# Tuning a nanobody against cytochrome c

The starting design is a 119-residue nanobody that meets cytochrome c with all three of its binding loops. All structures and binding changes described here are computational predictions, not laboratory observations.

Target sequence: MHVISWGLISLLSVSLYAAPSGETLFQGNCVTCHDYTKTLSAPAIKEIQARYKNVFQTKEAFVSFTVRWLNAPDAKRAILQDAVKKFELMPTIGVDQESLEAIAEFLYDGSF

Starting nanobody: QVKLQESGGGLVQPGGSLRLSCASSVPIDDLLSMGWYRQAPGKQRELVAGIFNNGLTDYADSVKGRFTISRDDAKNTVFLQMNSLTTEDTAVYYCNAGLISGINYYQYWGQGTQVTVSS

In silico complex, binder last:
């Protein structure tokens, strides 16, 4: 009769660091100026989303344009030209490409 | 006021190719976008392809890999290269331009050019 030895299965704890959500990244980088619903020092995100969706027929176009804008704001290529005139050109935020994509996807998918 | 003139439509066999052109009355660098929509009988007008002033392109899923949009700023013209055509591509193709002016977004449309894919 073989005694069944209870072998300790060593469970290696794999700590997975989840990338921050687009919402978290937006709140850490953007909400100082961009309220969700009120246009105070910059356009409300609800207005930006609505005007961008009127221009861009697909999520891919919306996201790609937003990422390029966030990397290098350009008054000639602004969707909200009135906002640039009223509030001046938005400064560049210093975040990596993947974070900009996550922010842009949040701006598309969010409910404001 | 932006005026758009399409050309290049016609009859082609399945598997064939066509190249559409759309000439703009204004510099296309001053427009936000130009593109192509199509409407088959009994269907709603749908996006085919768009190109923005920053070079970004947008395609309907049904045409990805078969159609290519391009622009020639010197000629104020946008092109749609259509390859591997099927009967489901039969439609009137409309050139579209988008213009931002202040708070307003204006769209302009060409008269349409017929594309017929048939044996």
């Amino acid at each position: 009769m073989h005694v069944i030895s209870w072998g300790l299965i060593s469970l290696l704890s794999v700590s997975l660091y989840a990338a921050p959500s687009g919402e978290t990244l937006f709140q850490g980088n953007c909400v100082t100026c961009h309220d969700y619903t009120k246009t105070l020092s910059a356009p409300a995100i609800k207005e930006i989303q609505a005007r961008y969706k009127n221009v861009f027929q697909t999520k891919e176009a919306f996201v790609s344009f937003t990422v390029r804008w966030l990397n290098a704001p350009d008054a000639k290529r602004a969707i909200l030209q009135d906002a640039v005139k009223k509030f001046e050109l938005m400064p560049t935020i210093g975040v990596d490409q993947e974070s900009l994509e996550a922010i842009a996807e949040f701006l598309y998918d969010g409910s404001f | 006021q932006v005026k758009l003139q399409e050309s290049g439509g016609g009859l082609v066999q399945p598997g064939g190719s066509l190249r559409l052109s759309c000439a703009s009355s204004v510099p296309i660098d001053d427009l936000l976008s130009m593109g192509w929509y199509r409407q088959a009988p009994g269907k709603q007008r749908e996006l085919v392809a768009g190109i923005f002033n920053n070079g970004l392109t947008d395609y309907a899923d049904s045409v990805k890999g078969r159609f290519t949009i391009s622009r020639d700023d010197a000629k104020n013209t946008v092109f749609l290269q259509m390859n591997s055509l099927t009967t489901e591509d039969t439609a009137v193709y409309y050139c579209n331009a988008g213009l931002i002016s202040g708070i307003n977004y204006y769209q302009y449309w060409g008269q349409g050019t017929q594309v017929t894919v048939s044996s």

Numbering runs sequentially along each chain and follows no antibody scheme. The nanobody's CDR2 lies across the target's F56, T58, A61, S64, F65, R68 and R77. From CDR1, L32 rests on target V55 and I79, while D29 forms a salt bridge with target K76. CDR3 covers target N54, V55, I79, Q81 and D82, and the framework's K64 pairs with target E60. Both chains start with an N54, so the target's is always labelled.

Each mutant is compared with the parent sequence, meaning the best design up to that point.

## CDR2 along the target's helix and loops

F52I ranks far worse than the starting design. The binder's F52 lies against target F56, and with isoleucine in its place no reliable bound arrangement emerges. Swapping a flat ring for a branched side chain may spoil the local fit, but that alone does not show that a ring is required.

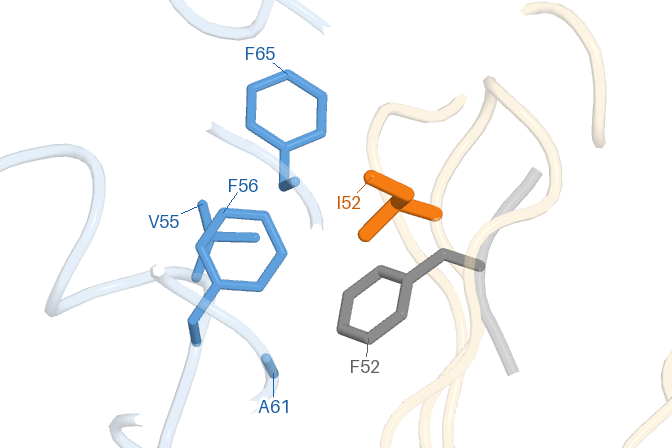
F52I near target V55, F56, A61 and F65, with the old side chain in gray, the new one in orange and target residues in blue. In every panel, a dashed line is a polar contact in that particular model; some don't hold up in repeat predictions, and the text doesn't count them.

The double mutant N54R/D58N is expected to hurt badly. In the parent, binder N54 touches target F65 and makes a backbone hydrogen bond with R68, while binder D58 hydrogen-bonds to target T58. The mutant cannot be placed with confidence. An arginine near the target's R68 could be repelled, though the effects of the two mutations cannot be separated.

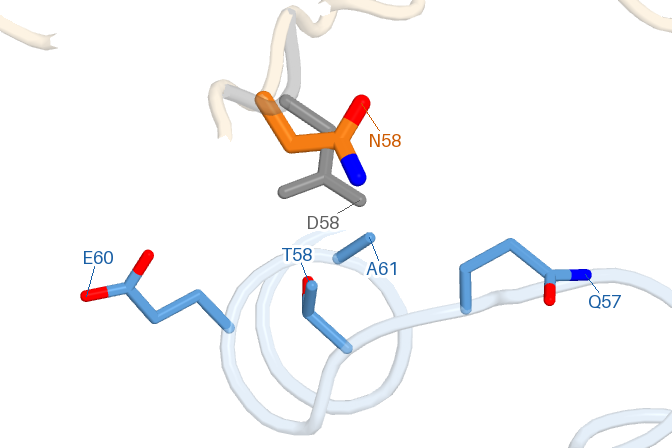
D58N, with the mutant laid onto the earlier design's pose, beside target Q57, T58, E60 and A61.

N53W ranks worse. Tryptophan leans on target R77 just as asparagine does, so the extra bulk finds no new partner. Elsewhere, binder D29 gains a backbone hydrogen bond to R77, but binder N54 loses touch with target F65. The large ring may be nudging its neighbour out of place.

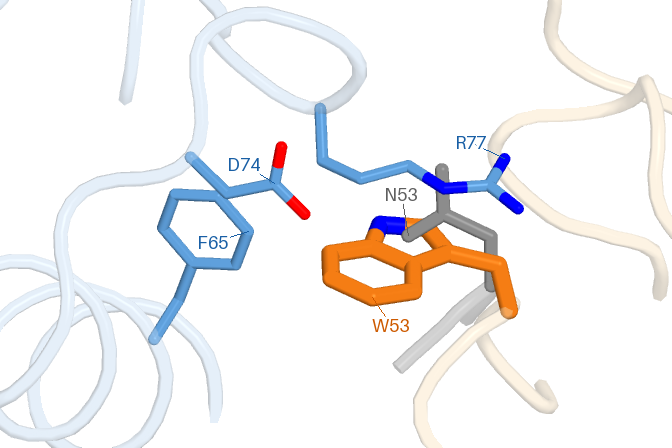
N53W with target F65, D74 and R77.

D58E ranks better. The original aspartate hydrogen-bonds to target T58 and touches A61, but sits close to the like charge of target E60. Glutamate, one carbon longer, keeps that hydrogen bond and the A61 contact. It also lies against target Q57 and hydrogen-bonds to the backbone of Q57 and T58, and the close approach to E60 disappears. The extra reach probably gives the same acidic group a better home. D58E joins the parent sequence.

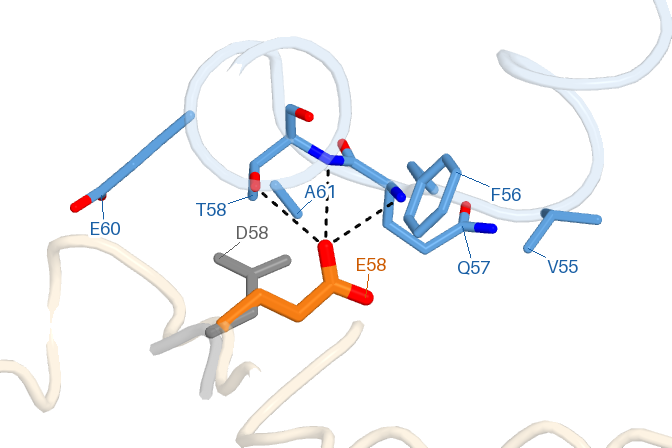
D58E among target V55, F56, Q57, T58, E60 and A61.

## CDR3 and the turn of CDR2

With I103V, the ranking is about the same. Isoleucine and valine both rest against target D82, so the carbon that is removed seems to contribute little. The parent keeps I103.

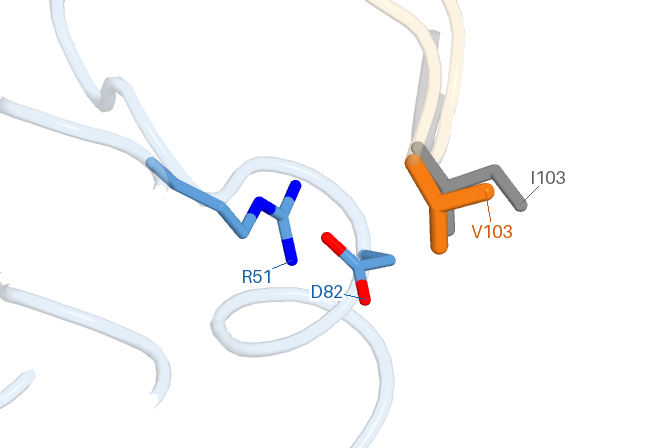
I103V beside target R51 and D82.

G55N makes no real difference either. The binder's glycine only grazes target R68, and asparagine does no more. There appears to be room for a side chain here without much for it to grip, and the mutation is not kept.

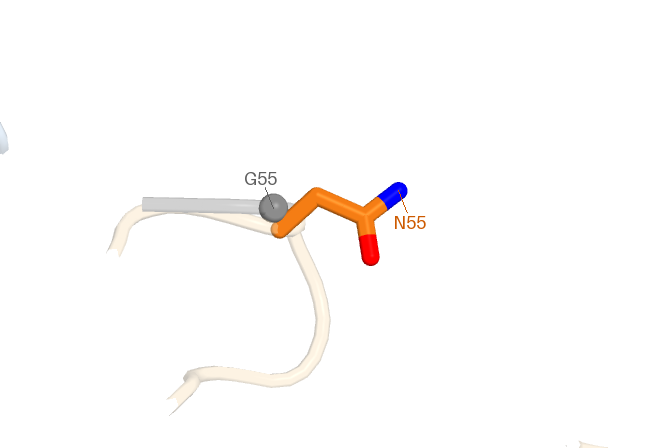
G55N, with no target residue close enough to be drawn.

G102T/Y105M ranks far worse. In the parent, G102 skims target R51, Q81 and D82, and Y105 lies on the target's N54 and V55. The mutant has no dependable bound structure to compare. Methionine may be a poor substitute for the broad tyrosine ring, or branched threonine may strain a loop shape that glycine allows. Either or both could be responsible.

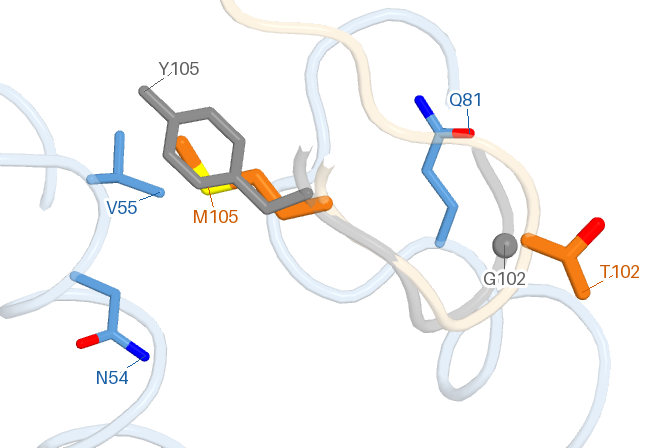
G102T/Y105M with target N54, V55 and Q81.

G55N/G102S comes out roughly level with the parent, which stays as it is. Binder N55 again only brushes target R68, and S102 remains as loosely associated with target R51, Q81 and D82 as glycine is. Position 102 can evidently accept a small side chain, at least alongside G55N.

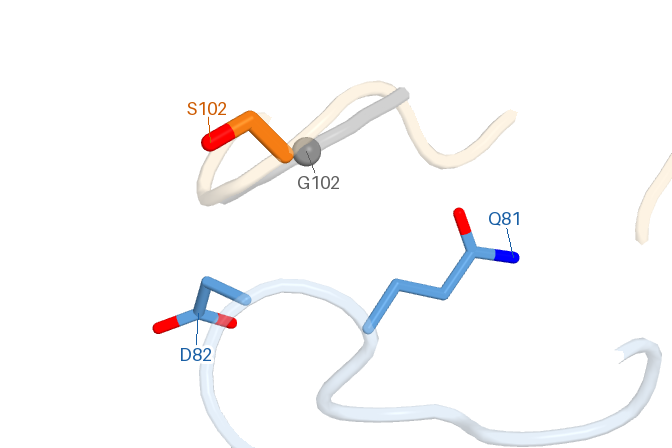
G102S near target Q81 and D82.

## CDR1 and the hydrophobic patch

L32V leaves the ranking essentially unchanged. Leucine sits on target V55 and I79, which the shorter valine scarcely reaches. Meanwhile binder E58 settles against target T58, and binder L56 slips away from target A61. Loosening the contact at position 32 costs little, suggesting that leucine draws only modest benefit from it. The mutation is set aside.

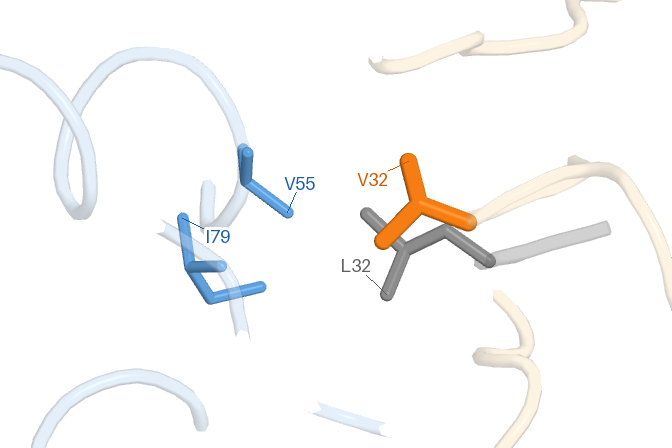
L32V facing target V55 and I79.

L32F is expected to help. Phenylalanine keeps the contacts with target V55 and I79 and extends to F56 and F65, spanning a hydrophobic patch that leucine only partly covers. Other contacts shift too: binder F52 meets target A61, binder N54 leans on target R68, and binder I100 gains a backbone hydrogen bond to target Q81, although L56 loses target A61. Fuller coverage of the nonpolar surface is a plausible reason for the gain. The parent sequence now carries L32F/D58E.

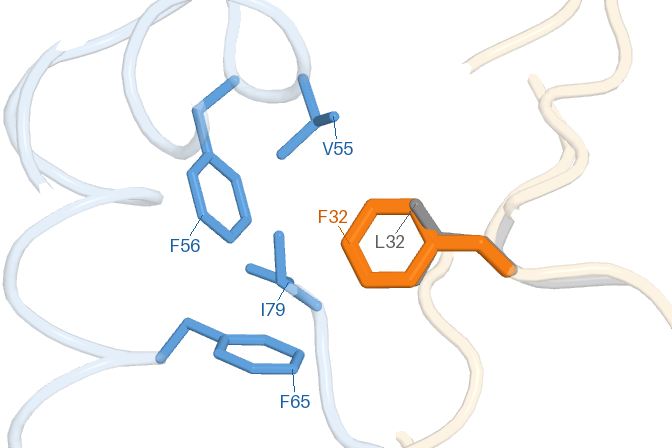
L32F with target V55, F56, F65 and I79.

## Around the target's F56, F65 and R77

F32L/F52Y ranks far worse. Returning to leucine gives up position 32's reach to target F56 and F65. At position 52, the parent's phenylalanine touches target F56, A61 and F65, whereas tyrosine retains only F56. Backbone hydrogen bonds from binder I100 and G102 to target Q81 also vanish, and a restored salt bridge between binder D29 and target K76 does not compensate. Undoing L32F presumably explains part of the drop, and the tyrosine hydroxyl may be an added burden in these nonpolar surroundings.

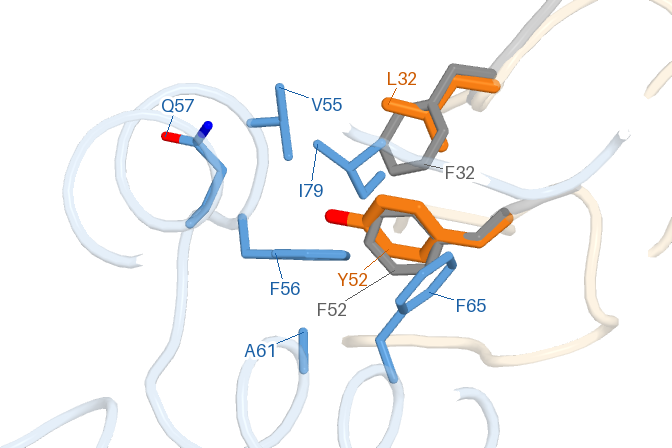
F32L/F52Y among target V55, F56, Q57, A61, F65 and I79.

On its own, the binder mutation N54F is expected to hurt. The ring keeps asparagine's contacts with target F65 and R68, including the backbone hydrogen bond, and adds F56 and R77. Its neighbours lose ground, however: binder N53 parts from target R77, and binder L56 from target F65 and R68. This looks like crowding, with one side chain gaining contacts at the expense of the loop around it.

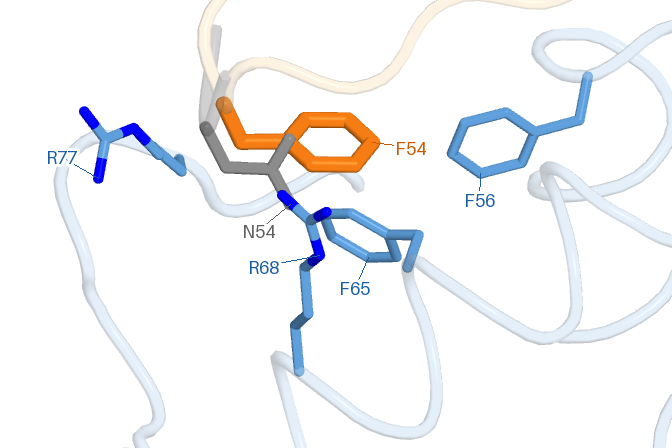
Binder N54F with target F56, F65, R68 and R77.

F52V/N54F ranks better than the parent. Valine keeps only target F56 from the old ring's contacts, while F54 lies against target F65 and R77, without the hydrogen bond to R68. This time binder L56 holds on to target F65 and R68 and adds A61, and binder E58 gains target F56. There are losses as well, since binder F32 no longer reaches target F56 or F65 and binder N53 gives up a backbone hydrogen bond to R77.

Because N54F alone ranks worse, F52V is what makes the difference when F54 is present. A reasonable reading is that shrinking position 52 leaves room for a ring at 54. Valine is not tested alone, and the poor showing of the similar isoleucine in the starting design cautions against assuming it would help by itself. Both mutations enter the parent sequence.

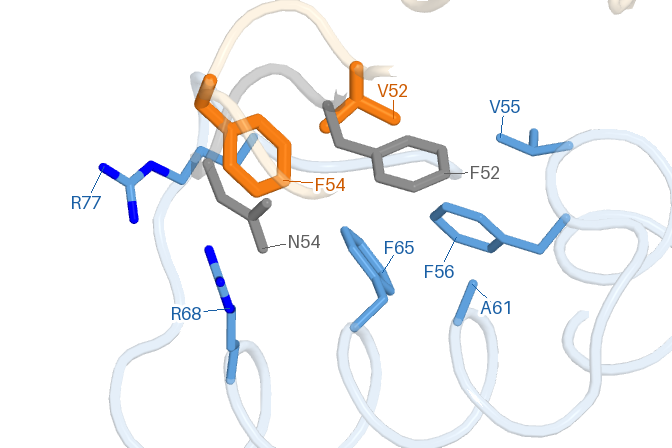
F52V/N54F among target V55, F56, A61, F65, R68 and R77.

F54R is expected to hurt a great deal. Arginine stays against target R77 but loses F65, trading an aromatic contact for a positive charge beside another positive charge. Binder N53 picks up F65, among other gains, but binder L47, L56 and Y105 lose their respective contacts with target Q57, A61 and N54. The disturbance seems to spread well beyond the mutated site.

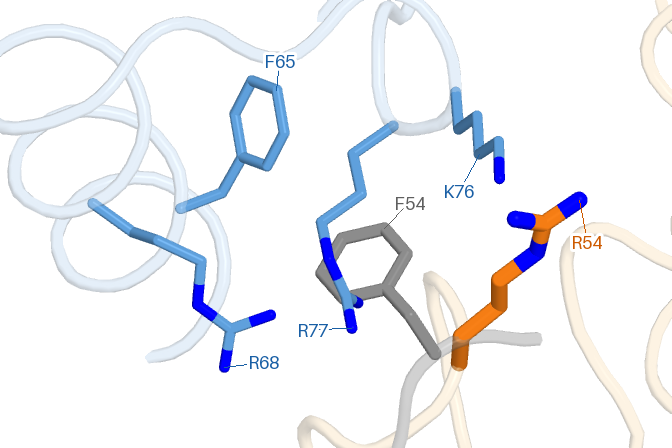
F54R near target F65, R68, K76 and R77.

## Across the CDR3 and CDR2 surfaces

Y106L ranks about level with the parent and is not carried forward. Neither tyrosine nor leucine makes a lasting contact with the target from this CDR3 position, which fits the neutral result.

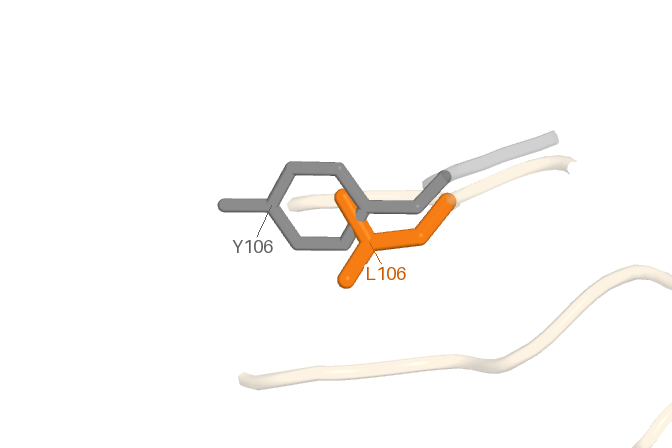
Y106L, with no target residue near enough to appear.

With E58Y, the design ranks far worse. Tyrosine still touches target F56 and A61, but glutamate's hydrogen bonds to T58 and to the backbone of Q57 and T58 are gone. Among other shifts, binder D61 moves near the like charge of target E60, and binder L47 loses target Q57. Exposed backbone in a loop is a natural partner for a carboxylate, and a bulky ring apparently cannot replace it.

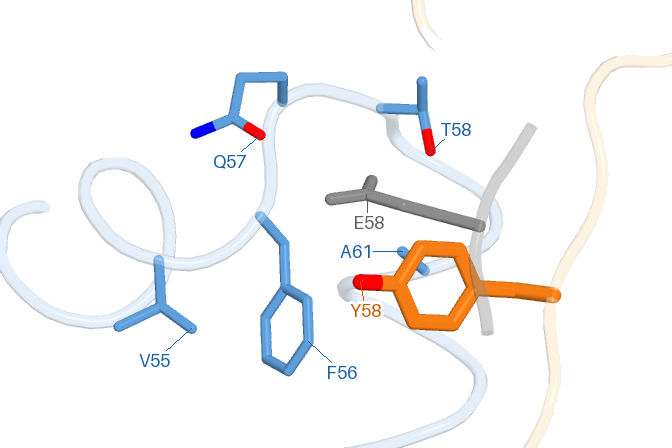
E58Y beside target V55, F56, Q57, T58 and A61.

G102R/I103P ranks worse. In the parent, G102 makes a backbone hydrogen bond to target R51 and I103 rests on target D82. In the mutant, P103 takes on both roles, while R102 stretches over target Q81, D82 and K85, bringing its positive charge close to that of K85. Repulsion there, or proline's restriction of the loop, could outweigh the added contact, but neither mutation is tested separately.

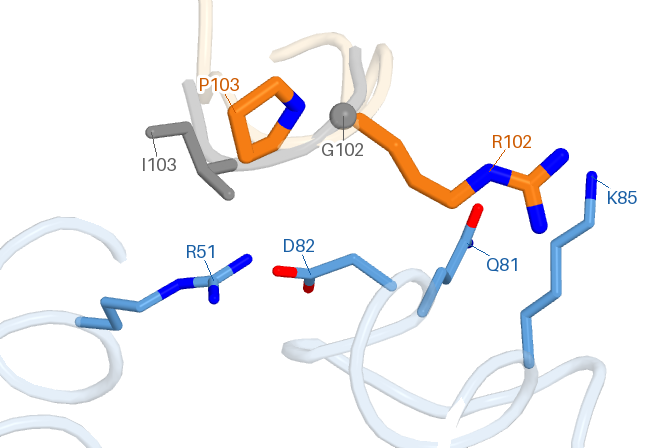
G102R/I103P with target R51, Q81, D82 and K85.

F54E is expected to hurt severely. Glutamate keeps phenylalanine's contacts with target F65 and R77 and adds a salt bridge to R77, while binder F32 regains target F65. The contacts alone therefore do not explain the drop. One possibility is that stripping water from a charged group next to F65 costs more than the salt bridge returns.

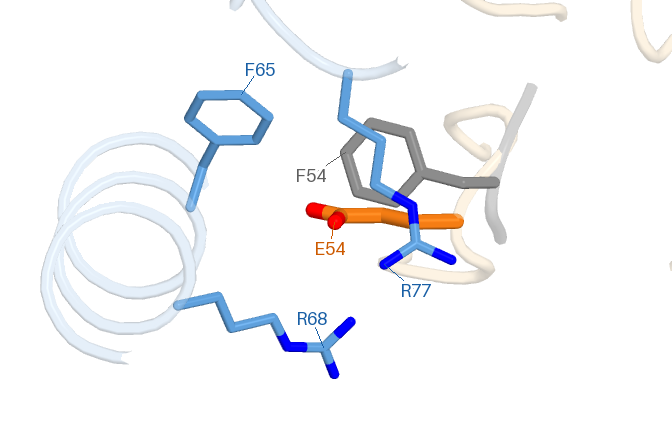
F54E with target F65, R68 and R77.

## The whole interface

The best design overall is L32F/F52V/N54F/D58E. It ranks far better than the starting nanobody, and its interface is predicted with confidence.

Final sequence: QVKLQESGGGLVQPGGSLRLSCASSVPIDDLFSMGWYRQAPGKQRELVAGIVNFGLTEYADSVKGRFTISRDDAKNTVFLQMNSLTTEDTAVYYCNAGLISGINYYQYWGQGTQVTVSS

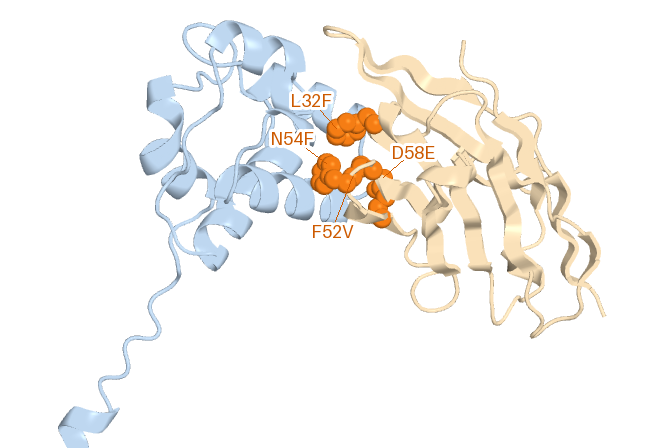
The final complex, with the target in pale blue, the binder in pale orange and the side chains that differ from the start as orange spheres.

The predictions favor a binder that covers the target's hydrophobic V55, F56, F65 and I79 with nonpolar side chains sized to fit together. That means phenylalanine at binder position 32, and phenylalanine at 54 when paired with a small valine at 52, leaving L56 room to lie along the target's helix. Beside this patch they favor glutamate at 58, which is long enough to hydrogen-bond to the backbone of target Q57 and T58.

The binder's I100, G102, I103 and Y105 supply the CDR3 side of the modelled interface, while framework L47 touches target Q57 and K64 pairs with target E60. Modest substitutions at binder positions 55, 102, 103 and 106 are tolerated but bring no predicted gain.

The changes to avoid are a charge of either sign at binder position 54, tryptophan at 53, tyrosine at 58, and phenylalanines at both 52 and 54 alongside F32. The pairs G102T/Y105M and G102R/I103P are also disfavored. Position 52 is sensitive to substitution, and the predictions favor choosing it together with position 54.